Interviewer: The starting design is a nanobody against an EthD family reductase from Rhodocyclales.

The target sequence is MIKVTVMYPYVFGSRFDSEYYLCRHVPMVKKLLGDDLKRIDVDFGLVVDGCMQPEFSVMGHLHFESVEAFKASFGPHADMIQGDIQNYTDLIPKLQVSEIRALV

The nanobody starts as QVQLVESGGGLVQAGGSLRLSCTASGYTFSSYLLAWYRQAPGKERELVAAISSRGITTYADSVKGRFTISRDNTKNTVSLQMDSLKPEDTAVYYCNANFLDLDDLRFKNFWGQGTQVTVSS

Backbone model:
């Protein structure tokens, strides 16, 4: 099981429409990827103890069986999914693929 | 190697029009999200308009109805038609191309050198 994390860096004054992201973008991604998308979680960065802003304002975590499953599922829909980004943000996202390891 | 070259900037009177153009060399735009950003002195760079490979467009609220983004994949060109220009549109305008590279699983992000747009009152 692997996780694809899409991270939106915090930038002062940038736009992130969380309602569009949660109510329009994420449901579209779930529909397009279907059963290949095993789980999706969305995290919003917190300011802790009045300190610095989080490094990432929003993170989307998409779970797939494997890297190959992700590429095969996402590839045909890449243009539609990426083309929707500007509808909710002017940020340029970053991506990391990780192996999910269970805690004992 | 991707190189982005902007053209079409200049000085124009308020209410006038300009058309910016950006061309890629050594690469085909067909898979890329293309955008125009701008940066005024002392301000952060902001998105002006974006267009997906399938033609889905978005615009900053401050330019809706006045600016039009378009792309020509056969010429590897993205354009920004700017109508009804205002002094607050004065900035350096940057062409941007980005895509998720499925081979190395990273967003690739390319910027042009910028073109100056100056709108006089």
């Amino acid at each position: 099981m692997i996780k694809v994390t899409v991270m939106y860096p915090y930038v002062f004054g940038s736009r992130f429409d969380s309602e569009y992201y949660l109510c329009r973008h994420v449901p579209m991604v779930k529909k397009l990827l279907g059963d290949d998308l095993k789980r999706i979680d969305v995290d919003f960065g917190l300011v802790v103890d009045g300190c610095m802003q989080p490094e990432f304002s929003v993170m989307g975590h998409l779970h797939f069986e494997s890297v190959e499953a992700f590429k095969a599922s996402f590839g045909p829909h890449a243009d539609m999914i990426q083309g929707d980004i500007q509808n909710y943000t002017d940020l340029i996202p970053k991506l990391q693929v990780s192996e999910i390891r269970a805690l004992v | 190697q991707v190189q982005l070259v902007e053209s079409g900037g200049g000085l124009v009177q308020a209410g006038g029009s300009l058309r910016l153009s950006c061309t890629a060399s050594g690469y085909t735009f067909s898979s890329y999200l293309l955008a125009w950003y701008r940066q005024a002195p002392g301000k952060e760079r902001e998105l002006v308009a974006a267009i997906s490979s399938r033609g889905i467009t978005t615009y900053a609220d401050s330019v809706k109805g006045r600016f039009t983004i378009s792309r020509d994949n056969t010429k590897n060109t993205v354009s920004l038609q700017m109508d009804s220009l205002k002094p607050e549109d004065t900035a350096v305008y940057y062409c941007n191309a980005n895509f998720l590279d499925l081979d190395d699983l990273r967003f690739k992000n390319f910027w042009g050198q910028g073109t100056q747009v100056t709108v006089s009152s």

How does it sit?

Designer: The binder's CDR2 lies along the target helix bearing D79, G83 and Q86, while CDR3 covers a largely hydrophobic patch including the target's F70, F74, L95 and V97. These structures, and every change in binding, are computed rather than measured. Numbering is sequential along each chain, with no antibody scheme.

Interviewer: Take L33Y/S52K. The binder's L33, in CDR1, rests on the target's Q86, and S52, in CDR2, on its G83. Is the variant predicted to bind more strongly or more weakly?

Designer: More weakly, with no reliable placement on the target. Both side chains grow and may crowd the helix, but their effects can't be separated.

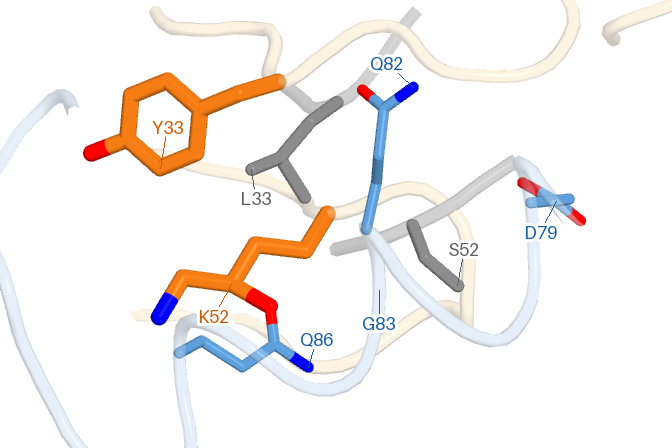
L33Y/S52K near the target's D79, Q82, G83 and Q86, with old side chains gray, new ones orange and target residues blue. Each close-up shows one of several predicted models, with close polar atoms joined by dashes; some don't hold up in repeat predictions, and the text doesn't count them.

Interviewer: L33V/R54S changes that same leucine and a CDR2 arginine that forms a salt bridge with the target's D79. Does it qualify as a predicted improvement?

Designer: It does, and becomes the current lead. V33 meets the target's Q82. The binder's S54 hydrogen-bonds to D79, and S52 and S53 add bonds to it, while T58 gains one to the target's N87. Smaller residues may let the loops settle closer, though neither mutation can be credited alone.

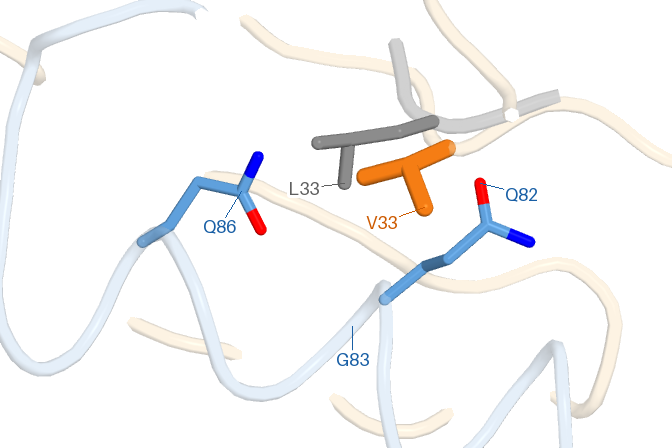
L33V beside the target's Q82, G83 and Q86.

Interviewer: Assume I56T is introduced in CDR2, where the isoleucine only grazes the target's D79. Is binding predicted to drop?

Designer: Yes. The threonine finds no lasting contact, and the binder's T58 stops nestling against the target's N87. Isoleucine's nonpolar bulk may help position the loop.

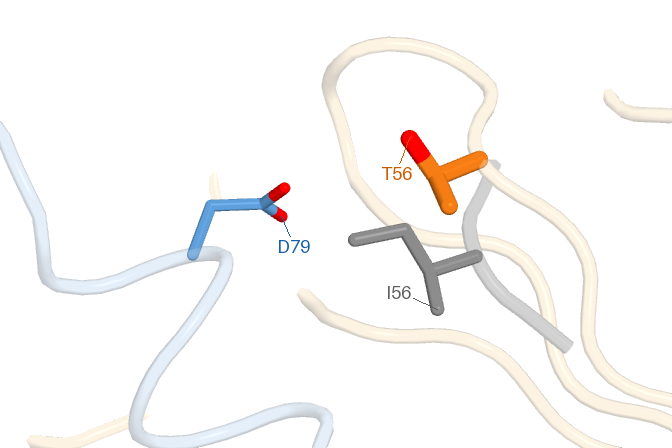
I56T near the target's D79.

Interviewer: Would S53G/F99L change predicted binding? S53 hydrogen-bonds to the target's D79, and F99, in CDR3, brushes its Q82.

Designer: Yes, it comes out far weaker, with no dependable binding position. A hydroxyl and an aromatic ring disappear together, so the cause is unclear.

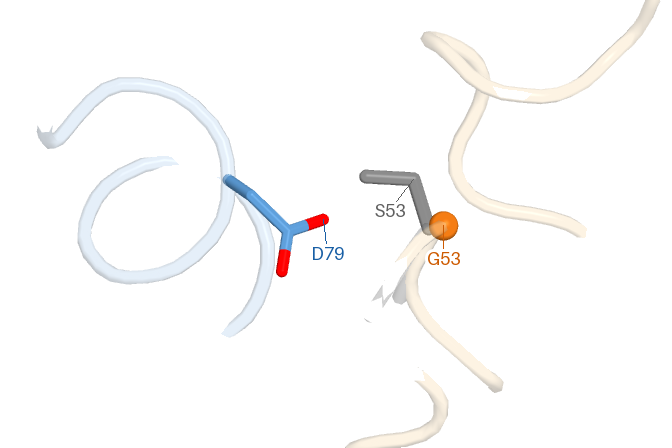
S53G near the target's D79, with the variant laid onto the earlier design's pose.

Interviewer: I56K/R106K replaces the isoleucine skimming the target's D79 and a CDR3 arginine with no regular partner. Stronger or weaker than the current lead?

Designer: Weaker, by prediction. K56 forms a salt bridge with the target's D84, K106 stays unengaged, and the binder's L102 loses the target's F70. An exposed charge pair may be worth less than the packing lost.

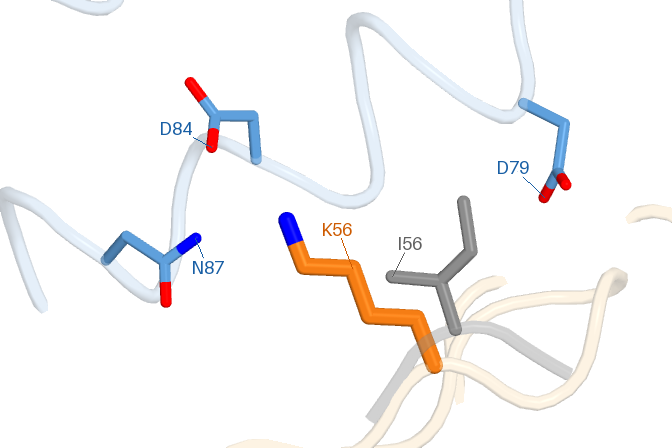
I56K with the target's D79, D84 and N87.

Interviewer: L100F/D103R is in CDR3. L100 lies against the target's F74 and L95 and has a backbone hydrogen bond with Q82, while D103 just reaches its K71. Does this count as a gain?

Designer: No, predicted binding goes down. F100 meets the target's F70, K71, L95 and V97, and R103 holds nothing. The binder shifts, pulling its A50 and T58 off the target's Q86. The ring may be too large for leucine's place, though reversing a charge near K71 could also contribute.

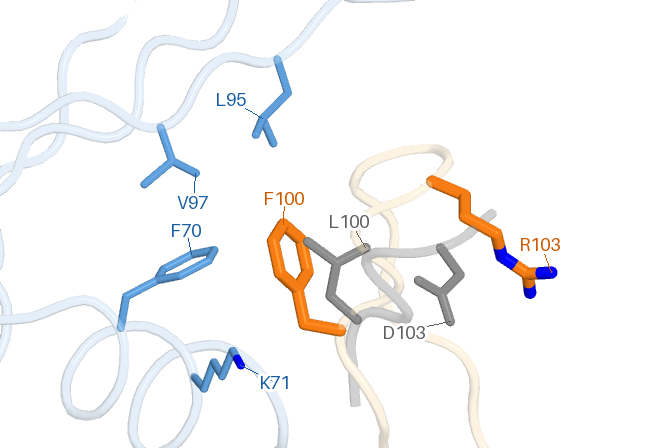
L100F/D103R with the target's F70, K71, L95 and V97, the old binder laid onto the new pose.

Interviewer: Suppose L105I goes into CDR3, where the leucine sits against the target's F70, K71 and V97. Is binding expected to fall?

Designer: It is. I105 trades F70 for the target's L95. The binder's L47 gains contact with the target's D90, but S52 loses its bond to D79. Since the side chains are equal in size, shape probably matters: isoleucine branches closer to the backbone.

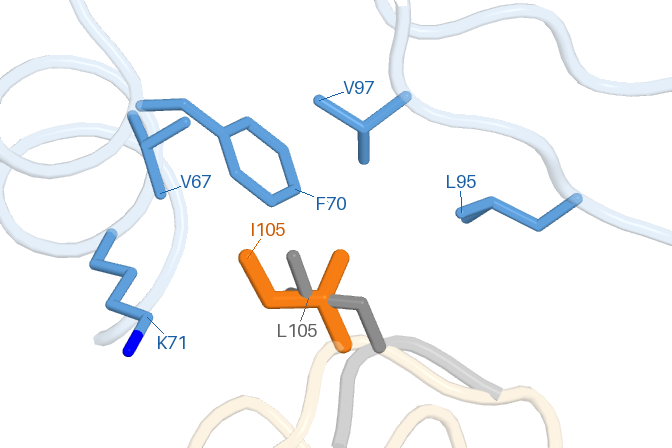
L105I among the target's V67, F70, K71, L95 and V97.

Interviewer: In T57P/N109D, the CDR2 threonine has no consistent contact, and the CDR3 asparagine leans on the target's I92. Would the variant bind any differently?

Designer: Yes, more weakly in the model. P57 stays unengaged and D109 keeps I92, but the binder's S54 loses a backbone bond with the target's D79, and T58 and L102 lose packing. Proline may strain CDR2, or a charge may sit poorly beside I92.

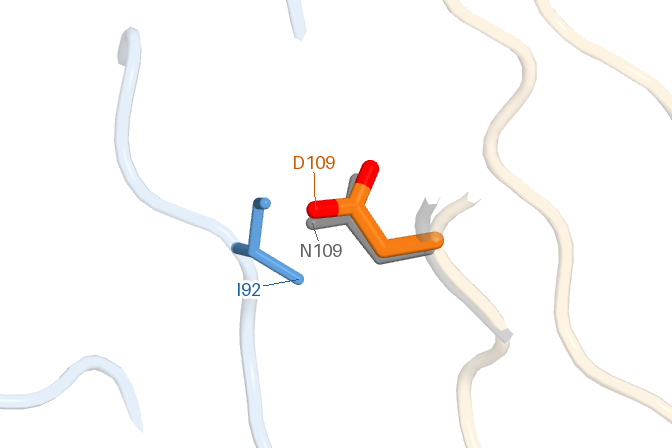
N109D beside the target's I92.

Interviewer: I56R/L105I revisits the isoleucine near the target's D79 and the leucine on its F70, K71 and V97. Is that a stronger or weaker binder?

Designer: Predicted weaker. R56 merely skims the target's M80, and I105 keeps leucine's partners here. The binder's S52 again loses its bond to D79, and L102 leaves the target's F74. That recurring loss suggests L105I disturbs how the whole binder sits.

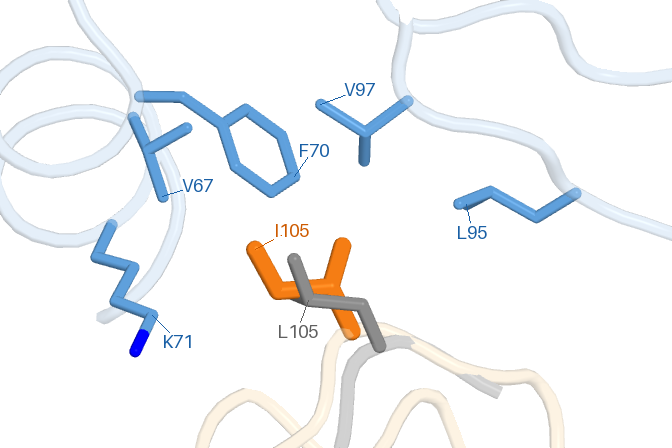
L105I with the target's V67, F70, K71, L95 and V97.

Interviewer: F99L/L100H alters the ring that brushes the target's Q82 and the leucine on its F74 and L95. Does it qualify as better?

Designer: It doesn't. Predicted binding falls sharply, and the model can't place the binder with confidence. Polar histidine plausibly suits that oily patch badly, though its effect isn't isolated.

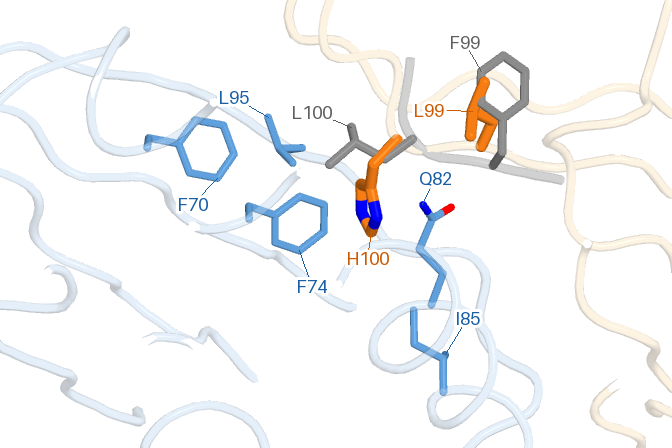
F99L/L100H near the target's F70, F74, Q82, I85 and L95.

Interviewer: Assume S53G/N98L/R106K. S53 bonds to the target's D79, N98 in CDR3 lightly touches its Q86 and I92, and R106 is unengaged. Is binding predicted to drop?

Designer: No, it's predicted to rise greatly, making this the current lead. G53 keeps a backbone bond with D79, L98 also grazes the target's I85, and K106 remains free. The binder's S31 gains a backbone hydrogen bond with the target's Q82. Leucine may suit the neighboring isoleucines better than asparagine does. N98L is the only mutation not already seen in a losing variant, but that doesn't prove it responsible.

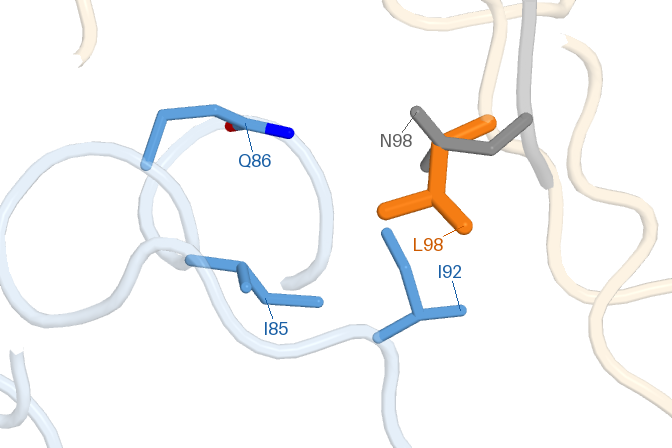
N98L near the target's I85, Q86 and I92.

Interviewer: Would K108L make any difference? That CDR3 lysine has no sustained contact with the target.

Designer: Yes, it's predicted to bind more strongly and becomes the current lead. The leucine has no lasting contact either, so the contacts don't explain the gain.

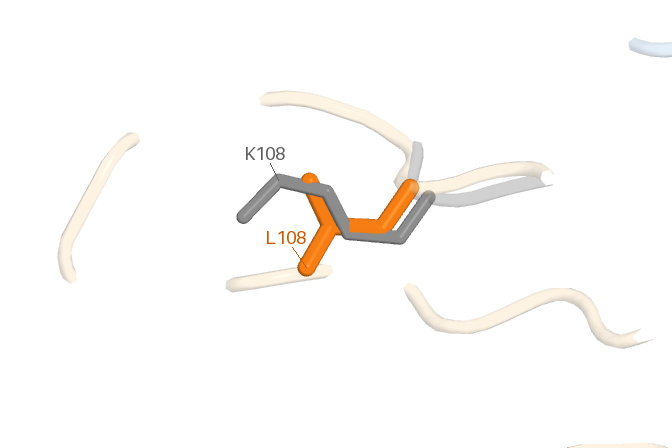
K108L, with no target residue close enough to be drawn.

Interviewer: S31Y/L100D changes a CDR1 serine and the leucine on the target's F74 and L95, both of which have backbone bonds with its Q82. Stronger or weaker?

Designer: Far weaker, the model predicts, and no convincing complex emerges. Burying aspartate against hydrophobic residues would be costly, and the bulky tyrosine may add to the trouble.

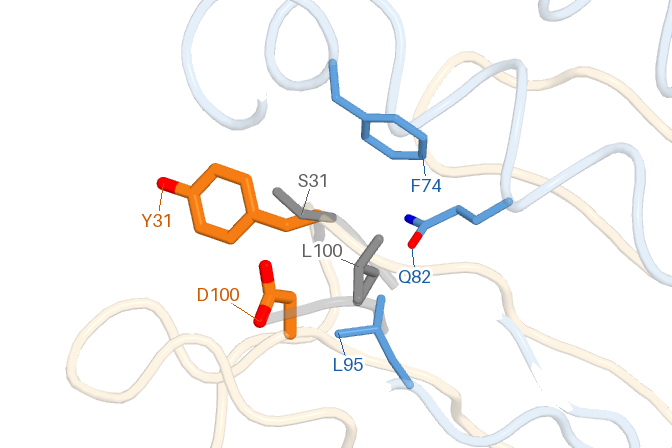
S31Y/L100D near the target's F74, Q82 and L95, with the variant laid onto the earlier design's pose.

Interviewer: A50V enlarges a CDR2 alanine that rests on the target's Q86. Does it make the cut as an improvement?

Designer: No, predicted binding drops steeply. V50 still touches Q86, and the binder's V33 and L98 gain packing. However, S31 and L47 lose their backbone bonds with the target's Q82 and D90, and T58 leaves Q86. Valine probably acts as a wedge in a tight spot.

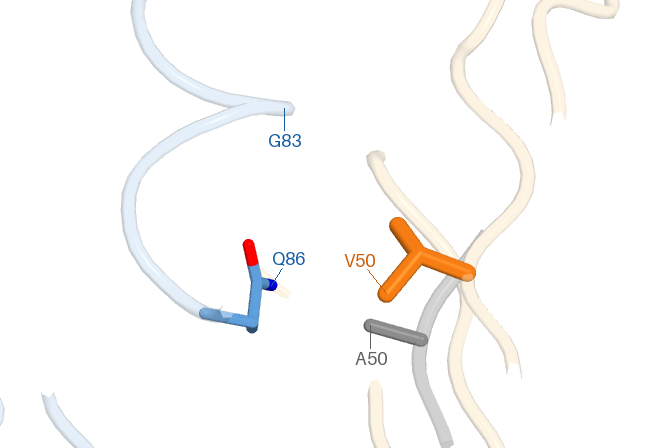
A50V beside the target's G83 and Q86.

Interviewer: Suppose T58A/F99L is made. T58, in CDR2, contacts the target's Q86 and N87 and hydrogen-bonds to the latter, while F99 brushes its Q82. Is binding expected to fall?

Designer: No, it's expected to rise, and this becomes the current lead. A58 keeps both partners without the hydrogen bond, L99 still brushes Q82, and the binder's F107 reaches the target's V6. Trimming may allow a closer fit. F99L is evidently tolerated here, so its earlier losses probably depend on the residues around it.

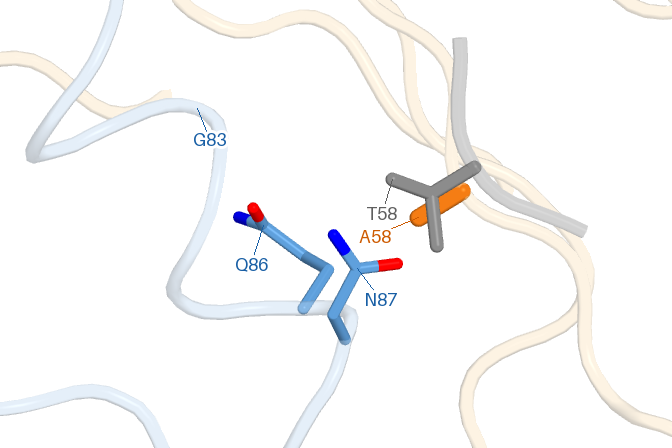
T58A with the target's G83, Q86 and N87.

Interviewer: Would L98F/L99E/L105F bind differently? L98 skims the target's I85, Q86, I92 and P93, L99 grazes its Q82, and L105 lies on its F70, K71 and V97.

Designer: Yes, far more weakly by prediction, with no trustworthy placement. The added rings may overfill the interface, or the new charge may unsettle CDR3.

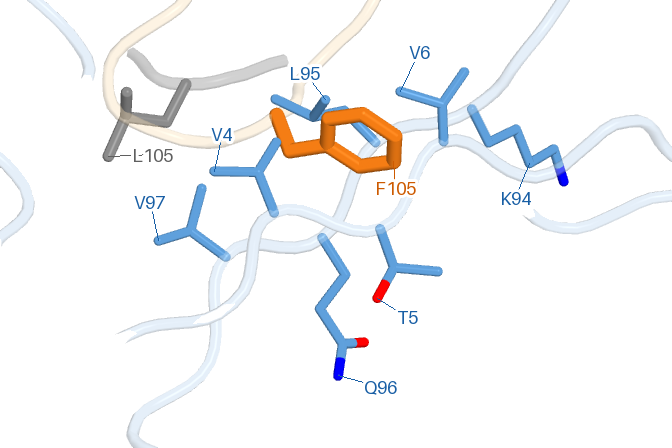
L105F near the target's V6, K94, L95 and V97, with the variant laid onto the earlier design's pose.

Interviewer: L99Y puts a ring back where leucine only brushes the target's Q82. Is it stronger or weaker than the current lead?

Designer: Neither, it's predicted to be about on par, so the lead stays. Tyrosine makes the same glancing contact, suggesting that this side chain does little at the interface.

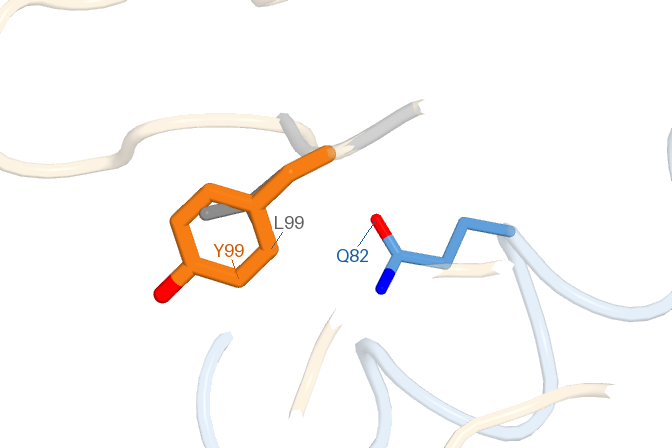
L99Y near the target's Q82.

Interviewer: Which design comes out best overall?

Designer: The one carrying L33V/S53G/R54S/T58A/N98L/F99L/R106K/K108L. It is predicted to bind far better than the start, with a confidently modelled interface.

Its sequence is QVQLVESGGGLVQAGGSLRLSCTASGYTFSSYVLAWYRQAPGKERELVAAISGSGITAYADSVKGRFTISRDNTKNTVSLQMDSLKPEDTAVYYCNALLLDLDDLKFLNFWGQGTQVTVSS

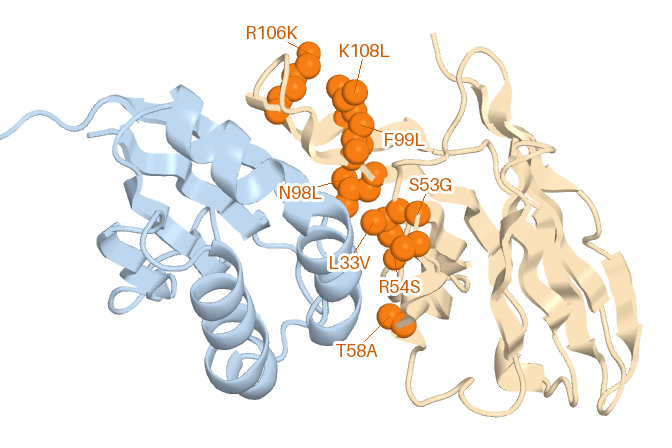
The final complex, with the target pale blue, the binder pale orange and side chains that differ from the start as orange spheres.

Interviewer: So what does this target want from a binder?

Designer: The predictions favor hydrophobic CDR3 side chains of the right shape. The binder's L100, L102 and L105 cover the target's F70, F74, L95 and V97, while F107 spans its V6, I85 and P93 through L95. Along the helix, they favor small residues: the binder's S52, G53 and S54 hydrogen-bond to the target's D79, V33 meets Q82, and A50 and A58 fit against Q86. Backbone bonds from the binder's S31 and L100 to Q82, and from L47 to D90, complete the hold. Isoleucine fares best at binder position 56, and leucines at 98 and 108 accompany gains for less certain reasons.

The clearest things to avoid are extra bulk at binder position 50 and isoleucine at 105. Every variant with a ring or charge at 100 also loses, though always alongside another mutation. Here the predictions favor a snug fit over a new salt bridge.